# Fitting a minibinder to an archaeal adenosylmethionine decarboxylase

The binder covered a largely polar, charged surface formed by two neighboring helical stretches and their adjoining loops. The target was adenosylmethionine decarboxylase from a Nanoarchaeota archaeon, possibly just one domain of it. All structures and outcomes here were predicted computationally, and none was measured.

Target: MKVSKIDGQGNHLLLECYDGNFDSLNDENLIKNFLEILPSKLKLNKISEAQVVGYNKEELESGISGMIMMAESHISIHTYPKKNFAVADVFSCKEFNVEECLRILKNRFGFKKINKKLIVREYERD

Starting binder: DDDDDDDDADFDFADYDDLIETFRAHVAMFQRRFENGDEEARRRAERYFAINLDRFRAALERLAQ

Predicted complex (target, then binder):
Amino acid sequence: MKVSKIDGQGNHLLLECYDGNFDSLNDENLIKNFLEILPSKLKLNKISEAQVVGYNKEELESGISGMIMMAESHISIHTYPKKNFAVADVFSCKEFNVEECLRILKNRFGFKKINKKLIVREYERD
Amino acid sequence: DDDDDDDDADFDFADYDDLIETFRAHVAMFQRRFENGDEEARRRAERYFAINLDRFRAALERLAQ
């Protein structure tokens, strides 16, 4: 059976971030600080502290994962410091300033290139 | 004559608070590397910090204009 109708809209920003700084991408505290400040910069309201966890895999796959929750929304980032690379997601039911998000990412981690995709999720309205 | 320059982009801060927040985060990272890192981590972080100091100075000048 199909699920019941859900009213809502969501803006999902998908980011691939290239050529960042190894030390910034490998620092749990800097990543936690980034996640703690980004919601207010995007005029979104956090409902939790940021959670950040380092993980070890094969050398090129080791990195840090972080997430912060907002009401019906989230921001996440997964870094691959030895690749100078990260992926990040911003999902929110509210509109938010994409360019501000990119600016902060570049300032904090030194990314030289960020590929972005914005997906608008709409469910059955009414 | 070389045009191989992969110059890092300058910081693009919205205001002084944005600059200060970013600067404090980077200083704290360098301090952690100084206190807890091995010799290679300290040298690498110092090189990055030195580069960023020049960029922070340039960004501050742009905001003051």
């Amino acid at each position: 059976m199909k699920v019941s109708k859900i009213d809502g809209q969501g803006n999902h920003l998908l980011l691939e971030c290239y050529d960042g700084n190894f030390d910034s991408l490998n620092d749990e505290n800097l990543i936690k600080n980034f996640l703690e400040i980004l919601p207010s910069k995007l005029k979104l309201n956090k409902i939790s502290e940021a959670q950040v966890v380092g993980y070890n895999k094969e050398e090129l796959e080791s990195g840090i994962s972080g997430m912060i929750m907002m009401a019906e929304s989230h921001i996440s980032i997964h870094t691959y410091p030895k690749k100078n690379f990260a992926v990040a997601d911003v999902f929110s039911c509210k509109e938010f300033n994409v360019e501000e998000c990119l600016r902060i990412l570049k300032n904090r981690f030194g990314f030289k290139k960020i590929n972005k995709k914005l997906i608008v999720r709409e469910y059955e309205r009414d | 004559d070389d045009d191989d320059d992969d110059d890092d982009a300058d910081f693009d801060f919205a205001d002084y608070d944005d600059l200060i927040e970013t600067f404090r985060a980077h200083v704290a990272m360098f301090q952690r590397r100084f206190e807890n890192g091995d010799e290679e981590a300290r040298r690498r972080a110092e090189r990055y910090f030195a580069i960023n100091l020049d960029r922070f100075r340039a960004a501050l000048e742009r905001l003051a204009q």

The 65-residue binder had an acidic N-terminal loop followed by two helices. Its loop lay against target R103, N107 and K112, helix 1 ran from target K41 and R108 to D23 and D27, and helix 2 reached target N21 through D23. A script chose edits to the best design so far, called the template. Edits always refer to binder residues.

## The charged face of helix 1

Variant 1 combined D18L and R32E. Binder D18 had formed a salt bridge with target K41, while R32 had paired with target D27 and touched N29. Predicted binding was greatly reduced, and no reliable pose emerged. Losing both charge pairs and putting an acid near D27 could explain this, though the edits could not be separated.

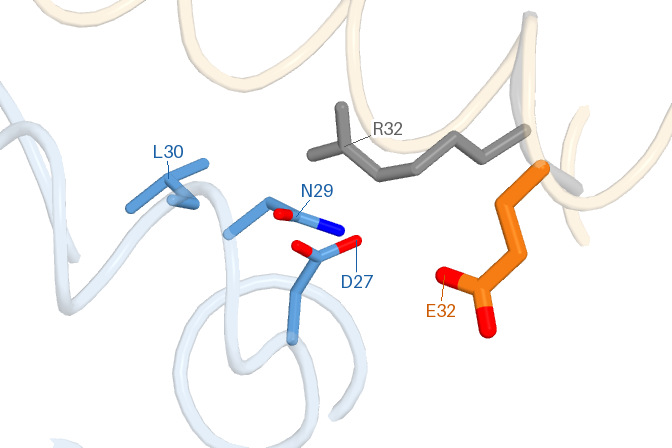
R32E near target D27, N29 and L30, with the variant laid onto the earlier pose (old side chain gray, new orange, target residues blue). Here and below, any dashes link polar atoms that lie close in one sampled model; some don't hold up in repeat predictions, and the text doesn't count them.

Variant 2 made the single edit R33K, where arginine had bridged target D23 and D27 and hydrogen-bonded to the D23 backbone. This was predicted to be advantageous and became the template. Lysine kept only D23 as a partner, while binder H26 gained a hydrogen bond to the target N107 backbone and T22 lost one to R108. A positive charge beside D23 apparently sufficed, but the contacts did not explain the gain.

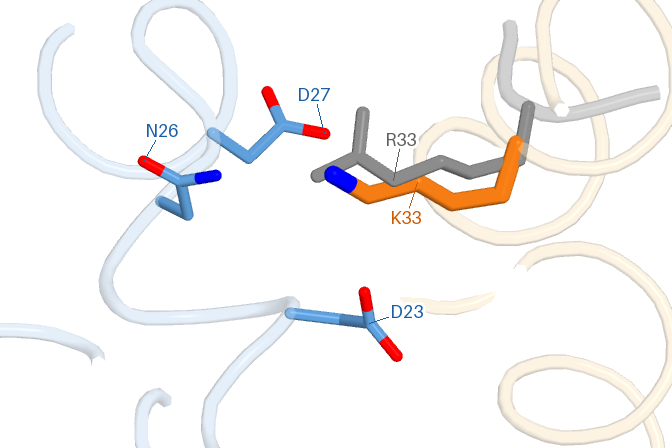
R33K with target D23, N26 and D27.

Variant 3 introduced E21W, replacing a glutamate paired with target K41. It scored far below the template. Tryptophan lay against target I37, K41, I104 and R108, but the added surface probably could not repay the lost salt bridge.

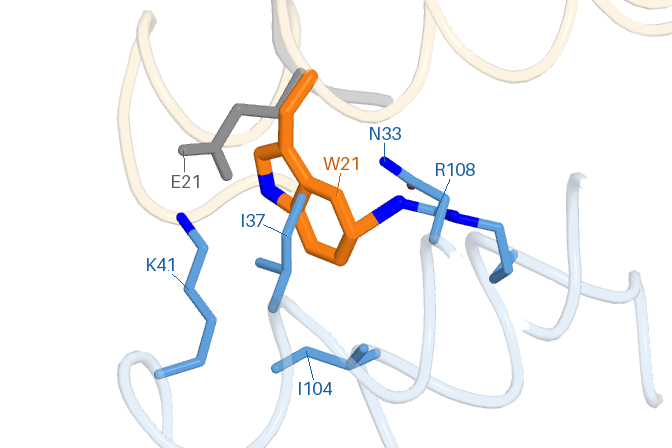
E21W among target N33, I37, K41, I104 and R108.

In variant 4, T22W and R32Q replaced a threonine resting on target N107 and the arginine paired with D27. It was expected to be a weaker binder. W22 still touched N107 and hydrogen-bonded to its backbone, but Q32 found no steady partner, and binder F11 and D12 lost packing against target N107 and R103, respectively. Either the missing charge or disturbance from the bulky ring could have been responsible.

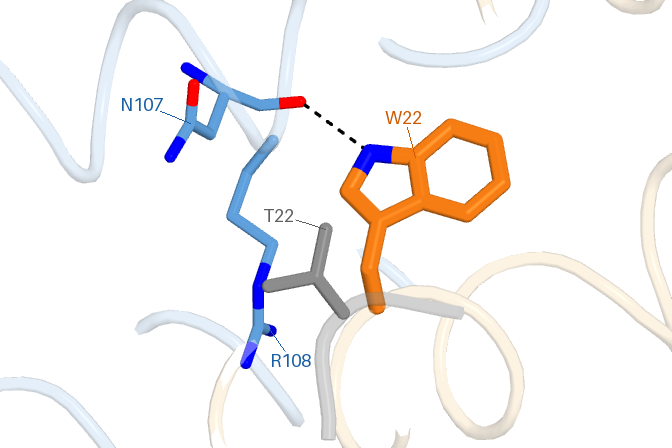
T22W beside target N107 and R108.

Variant 5 carried D18F alone, at an aspartate that bridged both target K41 and R103 in this template. The edit was predicted to be severely damaging, and the binder could not be placed with confidence. As with the earlier leucine, a hydrophobic side chain seemed a poor partner for these basic residues.

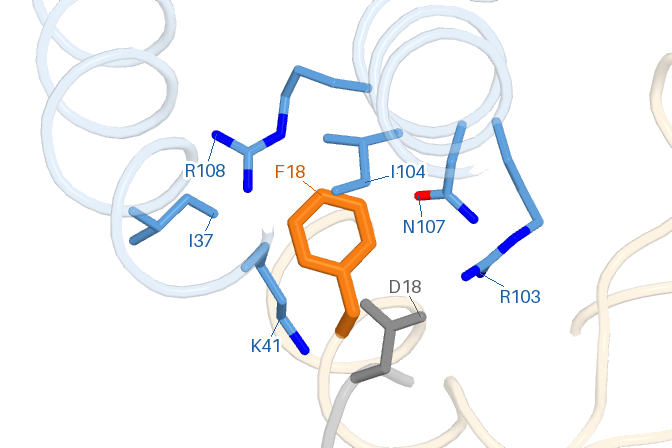
D18F with target I37, K41, R103, I104, N107 and R108.

## Both helices and the N-terminal loop

Variant 6 brought together T22D, F34L, D54P and R55K. Of the old residues, only T22 had a steady target contact, with N107. Predicted binding was sharply reduced, with no trustworthy pose. Proline may have disrupted helix 2, since it lacks the backbone NH that a helix needs, but no edit was isolated.

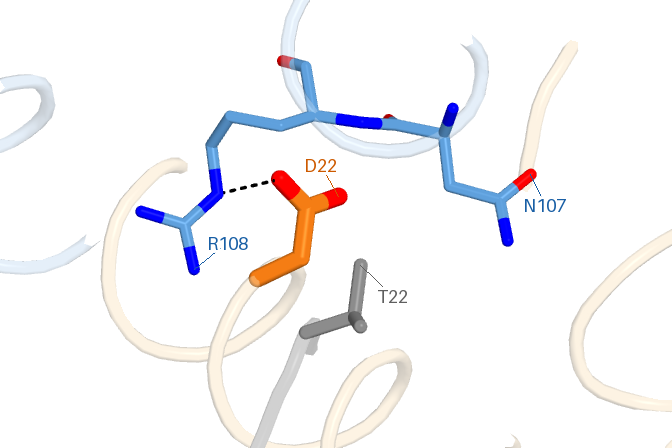
T22D near target N107 and R108.

Variant 7 contained D8W, F11Q, R44Y and Y48T. Binder D8 had grazed target K112, F11 had rested on N107, R44 had touched F22 and paired with D23, and Y48 had covered N21. It scored far below the template and yielded no dependable complex. Changing contacts in both the loop and helix 2 may have removed too much support at once.

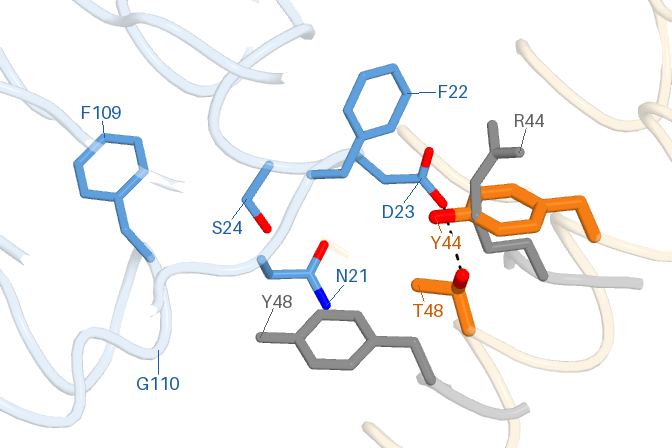
R44Y and Y48T with target N21, F22, D23, S24, F109 and G110.

Variant 8 paired D5I, at a position without a steady contact, with R32N, at the partner of target D27. It was expected to be a weaker binder. I5 only brushed target K112, and N32 scarcely reached D27. Every replacement of R32 had removed its positive charge and fared worse, suggesting that the salt bridge mattered, although other edits were always present.

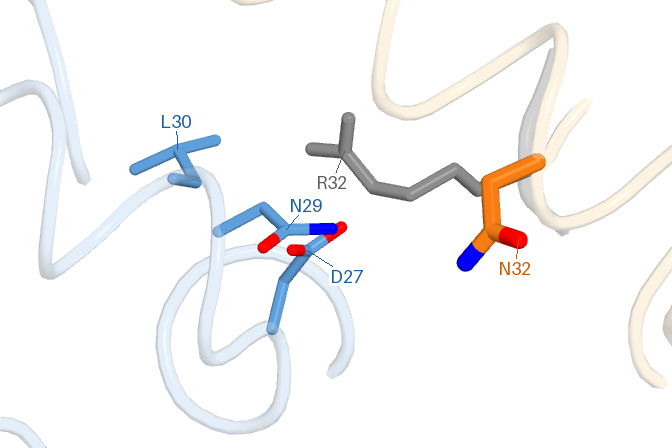
R32N facing target D27, N29 and L30.

Variant 9 combined D12N, A25F, M29F and K33R. Binder D12 had made backbone hydrogen bonds with target R103 and N107, and A25 had lightly touched L30, N33 and R108. M29 had nestled against target D23, S24 and D27, and K33 had paired with D23. The combination was predicted to be highly damaging, leaving the pose uncertain. Two new rings on the contact face of helix 1 may have crowded it, and the helpful lysine was also gone.

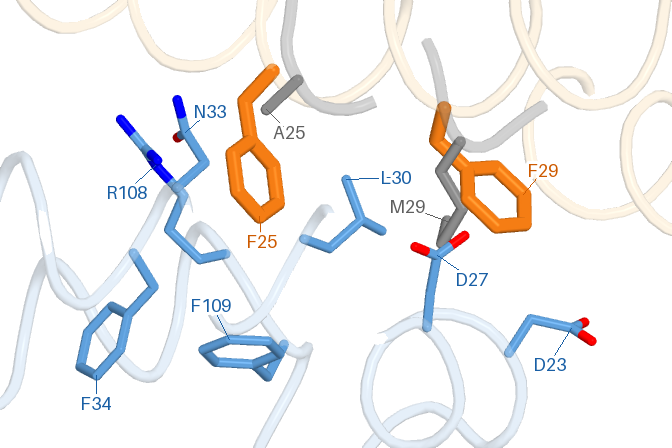
M29F and A25F with target D23, D27, L30, N33, F34, R108 and F109.

## Around target R103 and K41

Variant 10 made D12S and D18E. Besides its backbone bonds, binder D12 had leaned on target R103, while D18 had bridged K41 and R103. Predicted binding was reduced. S12 kept the backbone bonds but lost the packing, and E18 paired only with R103. Preserving the charge at binder position 18 was perhaps not enough, though the serine could equally have been the cause.

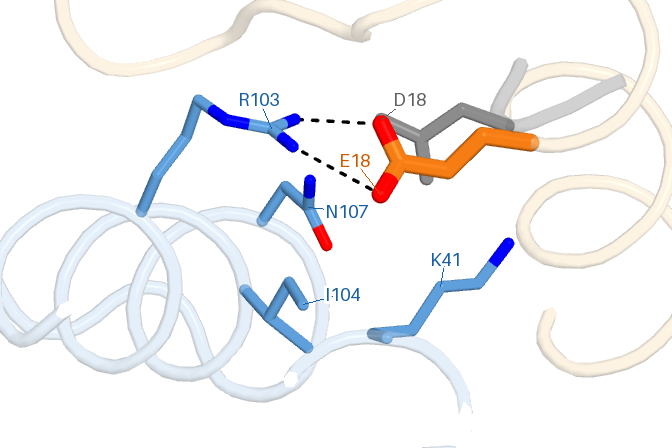
D18E with target K41, R103, I104 and N107.

Variant 11 carried D8G and A14H, whose original residues had only skimmed target K112 and R103, respectively. It scored above the template and replaced it. G8 remained marginal, whereas H14 lay against target E100 and R103 and hydrogen-bonded to both. Binder E21 also gained a salt bridge to target R108, while D18 lost the one to K41. Histidine, able to donate and accept hydrogen bonds, was the likelier contributor, but it was never tested alone.

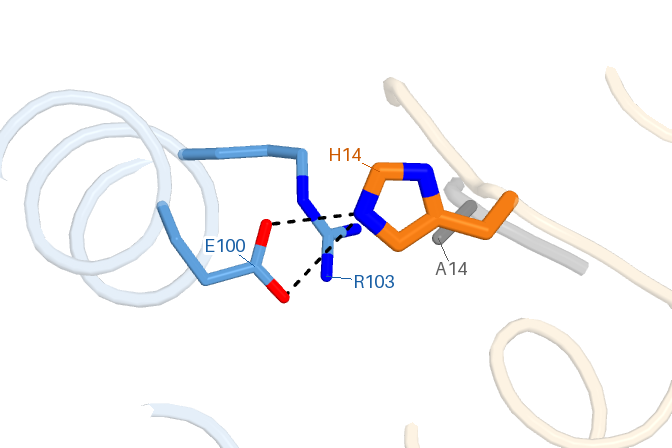
A14H beside target E100 and R103.

Variant 12 joined E21L with Y48L. The glutamate had touched target I37 and bridged K41 and R108, and the tyrosine had rested on N21. It was expected to be a much weaker binder. L48 still met N21, but L21 hardly reached K41 or R108, and binder D18's renewed pairing with K41 did not compensate. Together with E21W, this pointed to a need for an acid at binder position 21.

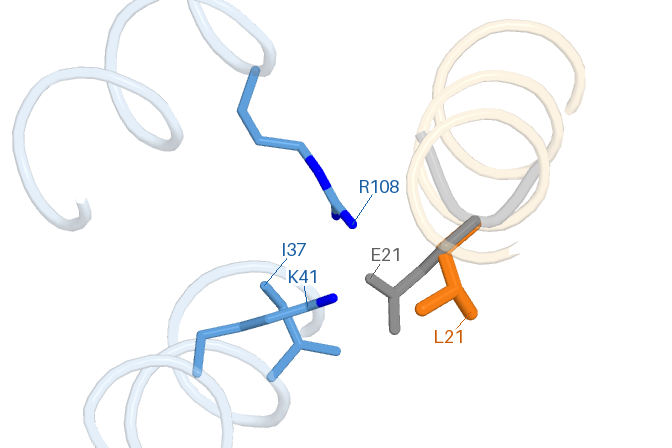
E21L near target I37, K41 and R108.

## Contacts with target N107 and D23

In variant 13, F11H and R44H replaced the ring against target N107 and the arginine that touched F22 and paired with D23. Predicted binding was strongly reduced. H11 had no steady contact, and H44 kept F22 but lost D23. Histidine, usually uncharged, probably reproduced neither phenylalanine's packing nor arginine's salt bridge.

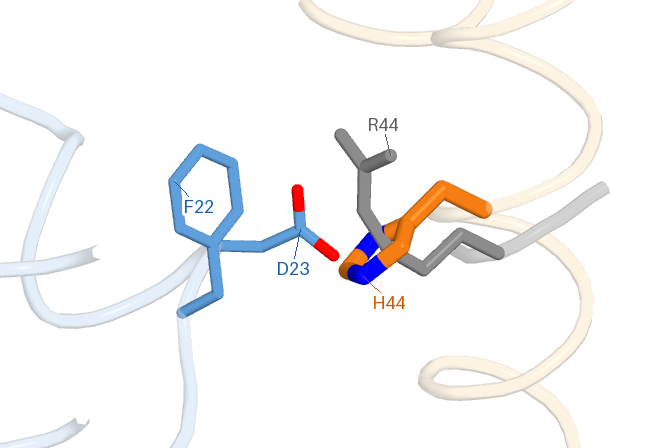
R44H with target F22 and D23.

Variant 14 made F11Q and D12T, at the loop residues contacting target N107 and R103. It scored far below the template. Q11 shifted to target K106, and T12 retained the backbone bonds without the packing against R103. All tested replacements at binder positions 11 and 12 had accompanied losses, suggesting that these side chains helped seat the loop, though none was isolated.

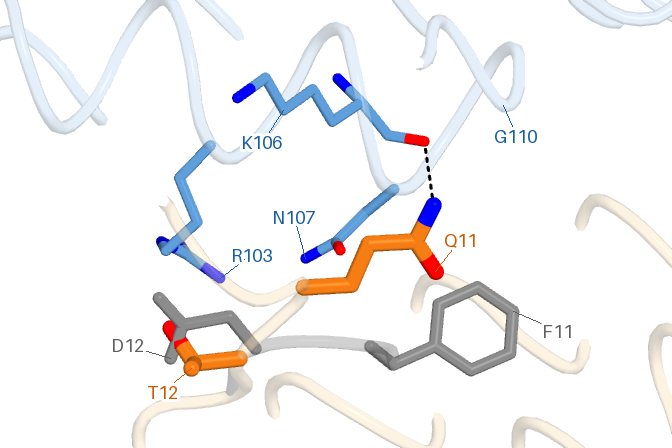
D12T and F11Q with target R103, K106, N107 and G110.

Variant 15 combined D6F, A41T, E46R and Y48K. In this template only Y48, against target N21, had a steady contact. The set was predicted to be advantageous and was carried forward. F6 settled against target N21, D23 and S24, K48 formed a salt bridge with D23, and T41 and R46 made no steady contact. Binder D4 gained hydrogen bonds to target N84 and the F22 backbone, despite sitting near the like-charged D23, while R44 lost its packing against F22. The new ring contact and charge pair plausibly outweighed the losses, but no single edit could be credited.

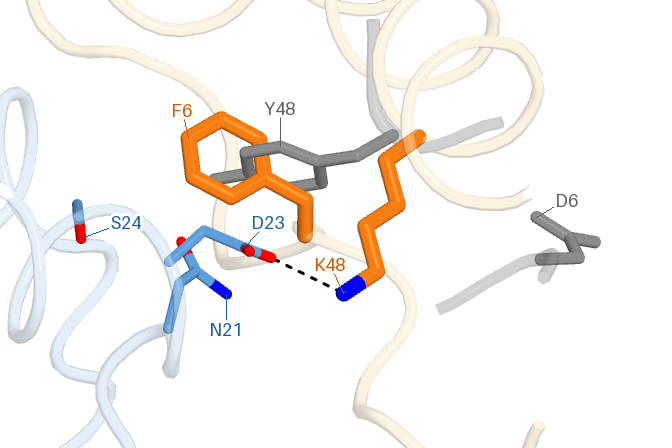
D6F and Y48K with target N21, D23 and S24, the old binder laid onto the variant's pose.

Variant 16 tried D4F and T22D, replacing the aspartate bonded to target F22 and N84 and the threonine now hydrogen-bonded to R108. Predicted binding was reduced. D22 bridged R108 and touched N107, but F4 had no steady contact, and binder F6 lost target D23 and S24. Loosening the loop may have cost more than the new salt bridge supplied.

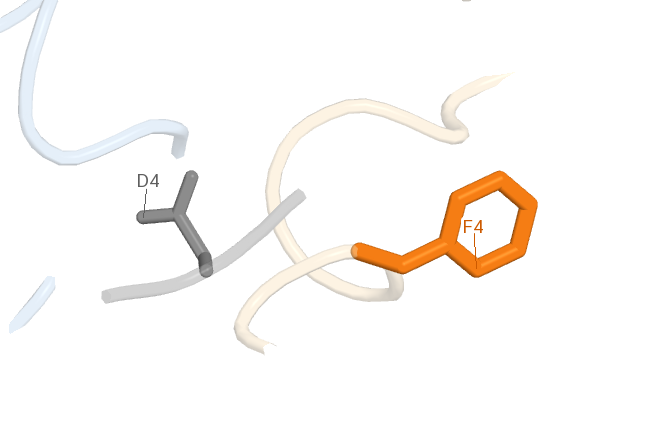
D4F, with the old binder laid onto the variant's pose and no target residue close enough to draw.

## The interface as a whole

Variant 15 was the best overall, carrying D6F, D8G, A14H, R33K, A41T, E46R and Y48K. It scored far above the starting design, and its interface was predicted with confidence.

Final binder: DDDDDFDGADFDFHDYDDLIETFRAHVAMFQRKFENGDEETRRRARRKFAINLDRFRAALERLAQ

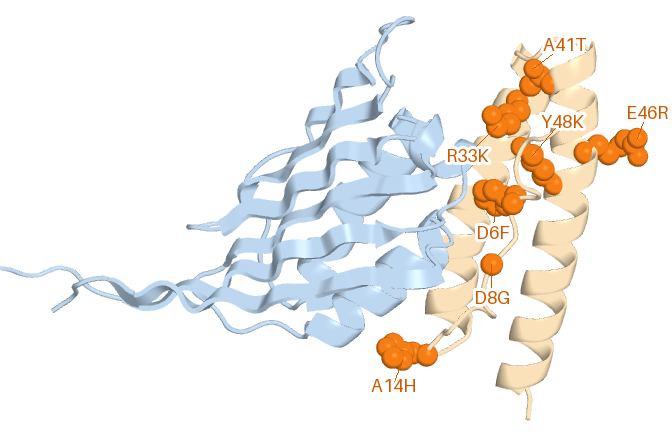
The final complex, with the target pale blue, the binder pale orange and side chains changed from the start as orange spheres.

The predictions favored matching charges on both sides of the site. Target K41, R103 and R108 were best met by binder D18 and E21, the positions with the clearest single-edit evidence. Target D23 and D27 suited positive side chains: R32, K48 and, at binder position 33, lysine over arginine.

With less certainty, the predictions favored a loop held by aromatic F6 near target N21, F11 and F13 against N107, and hydrogen bonds from D4, the D12 backbone and H14. Binder T22 and H26 supplied hydrogen bonds to target R108, with M29 fitting against L30. The main thing to avoid was trading the acids at binder positions 18 and 21 for hydrophobic side chains. Removing R32's charge, making position 11 polar, adding rings to the middle of helix 1 and placing proline in helix 2 also looked unfavorable, though each was seen only alongside other edits.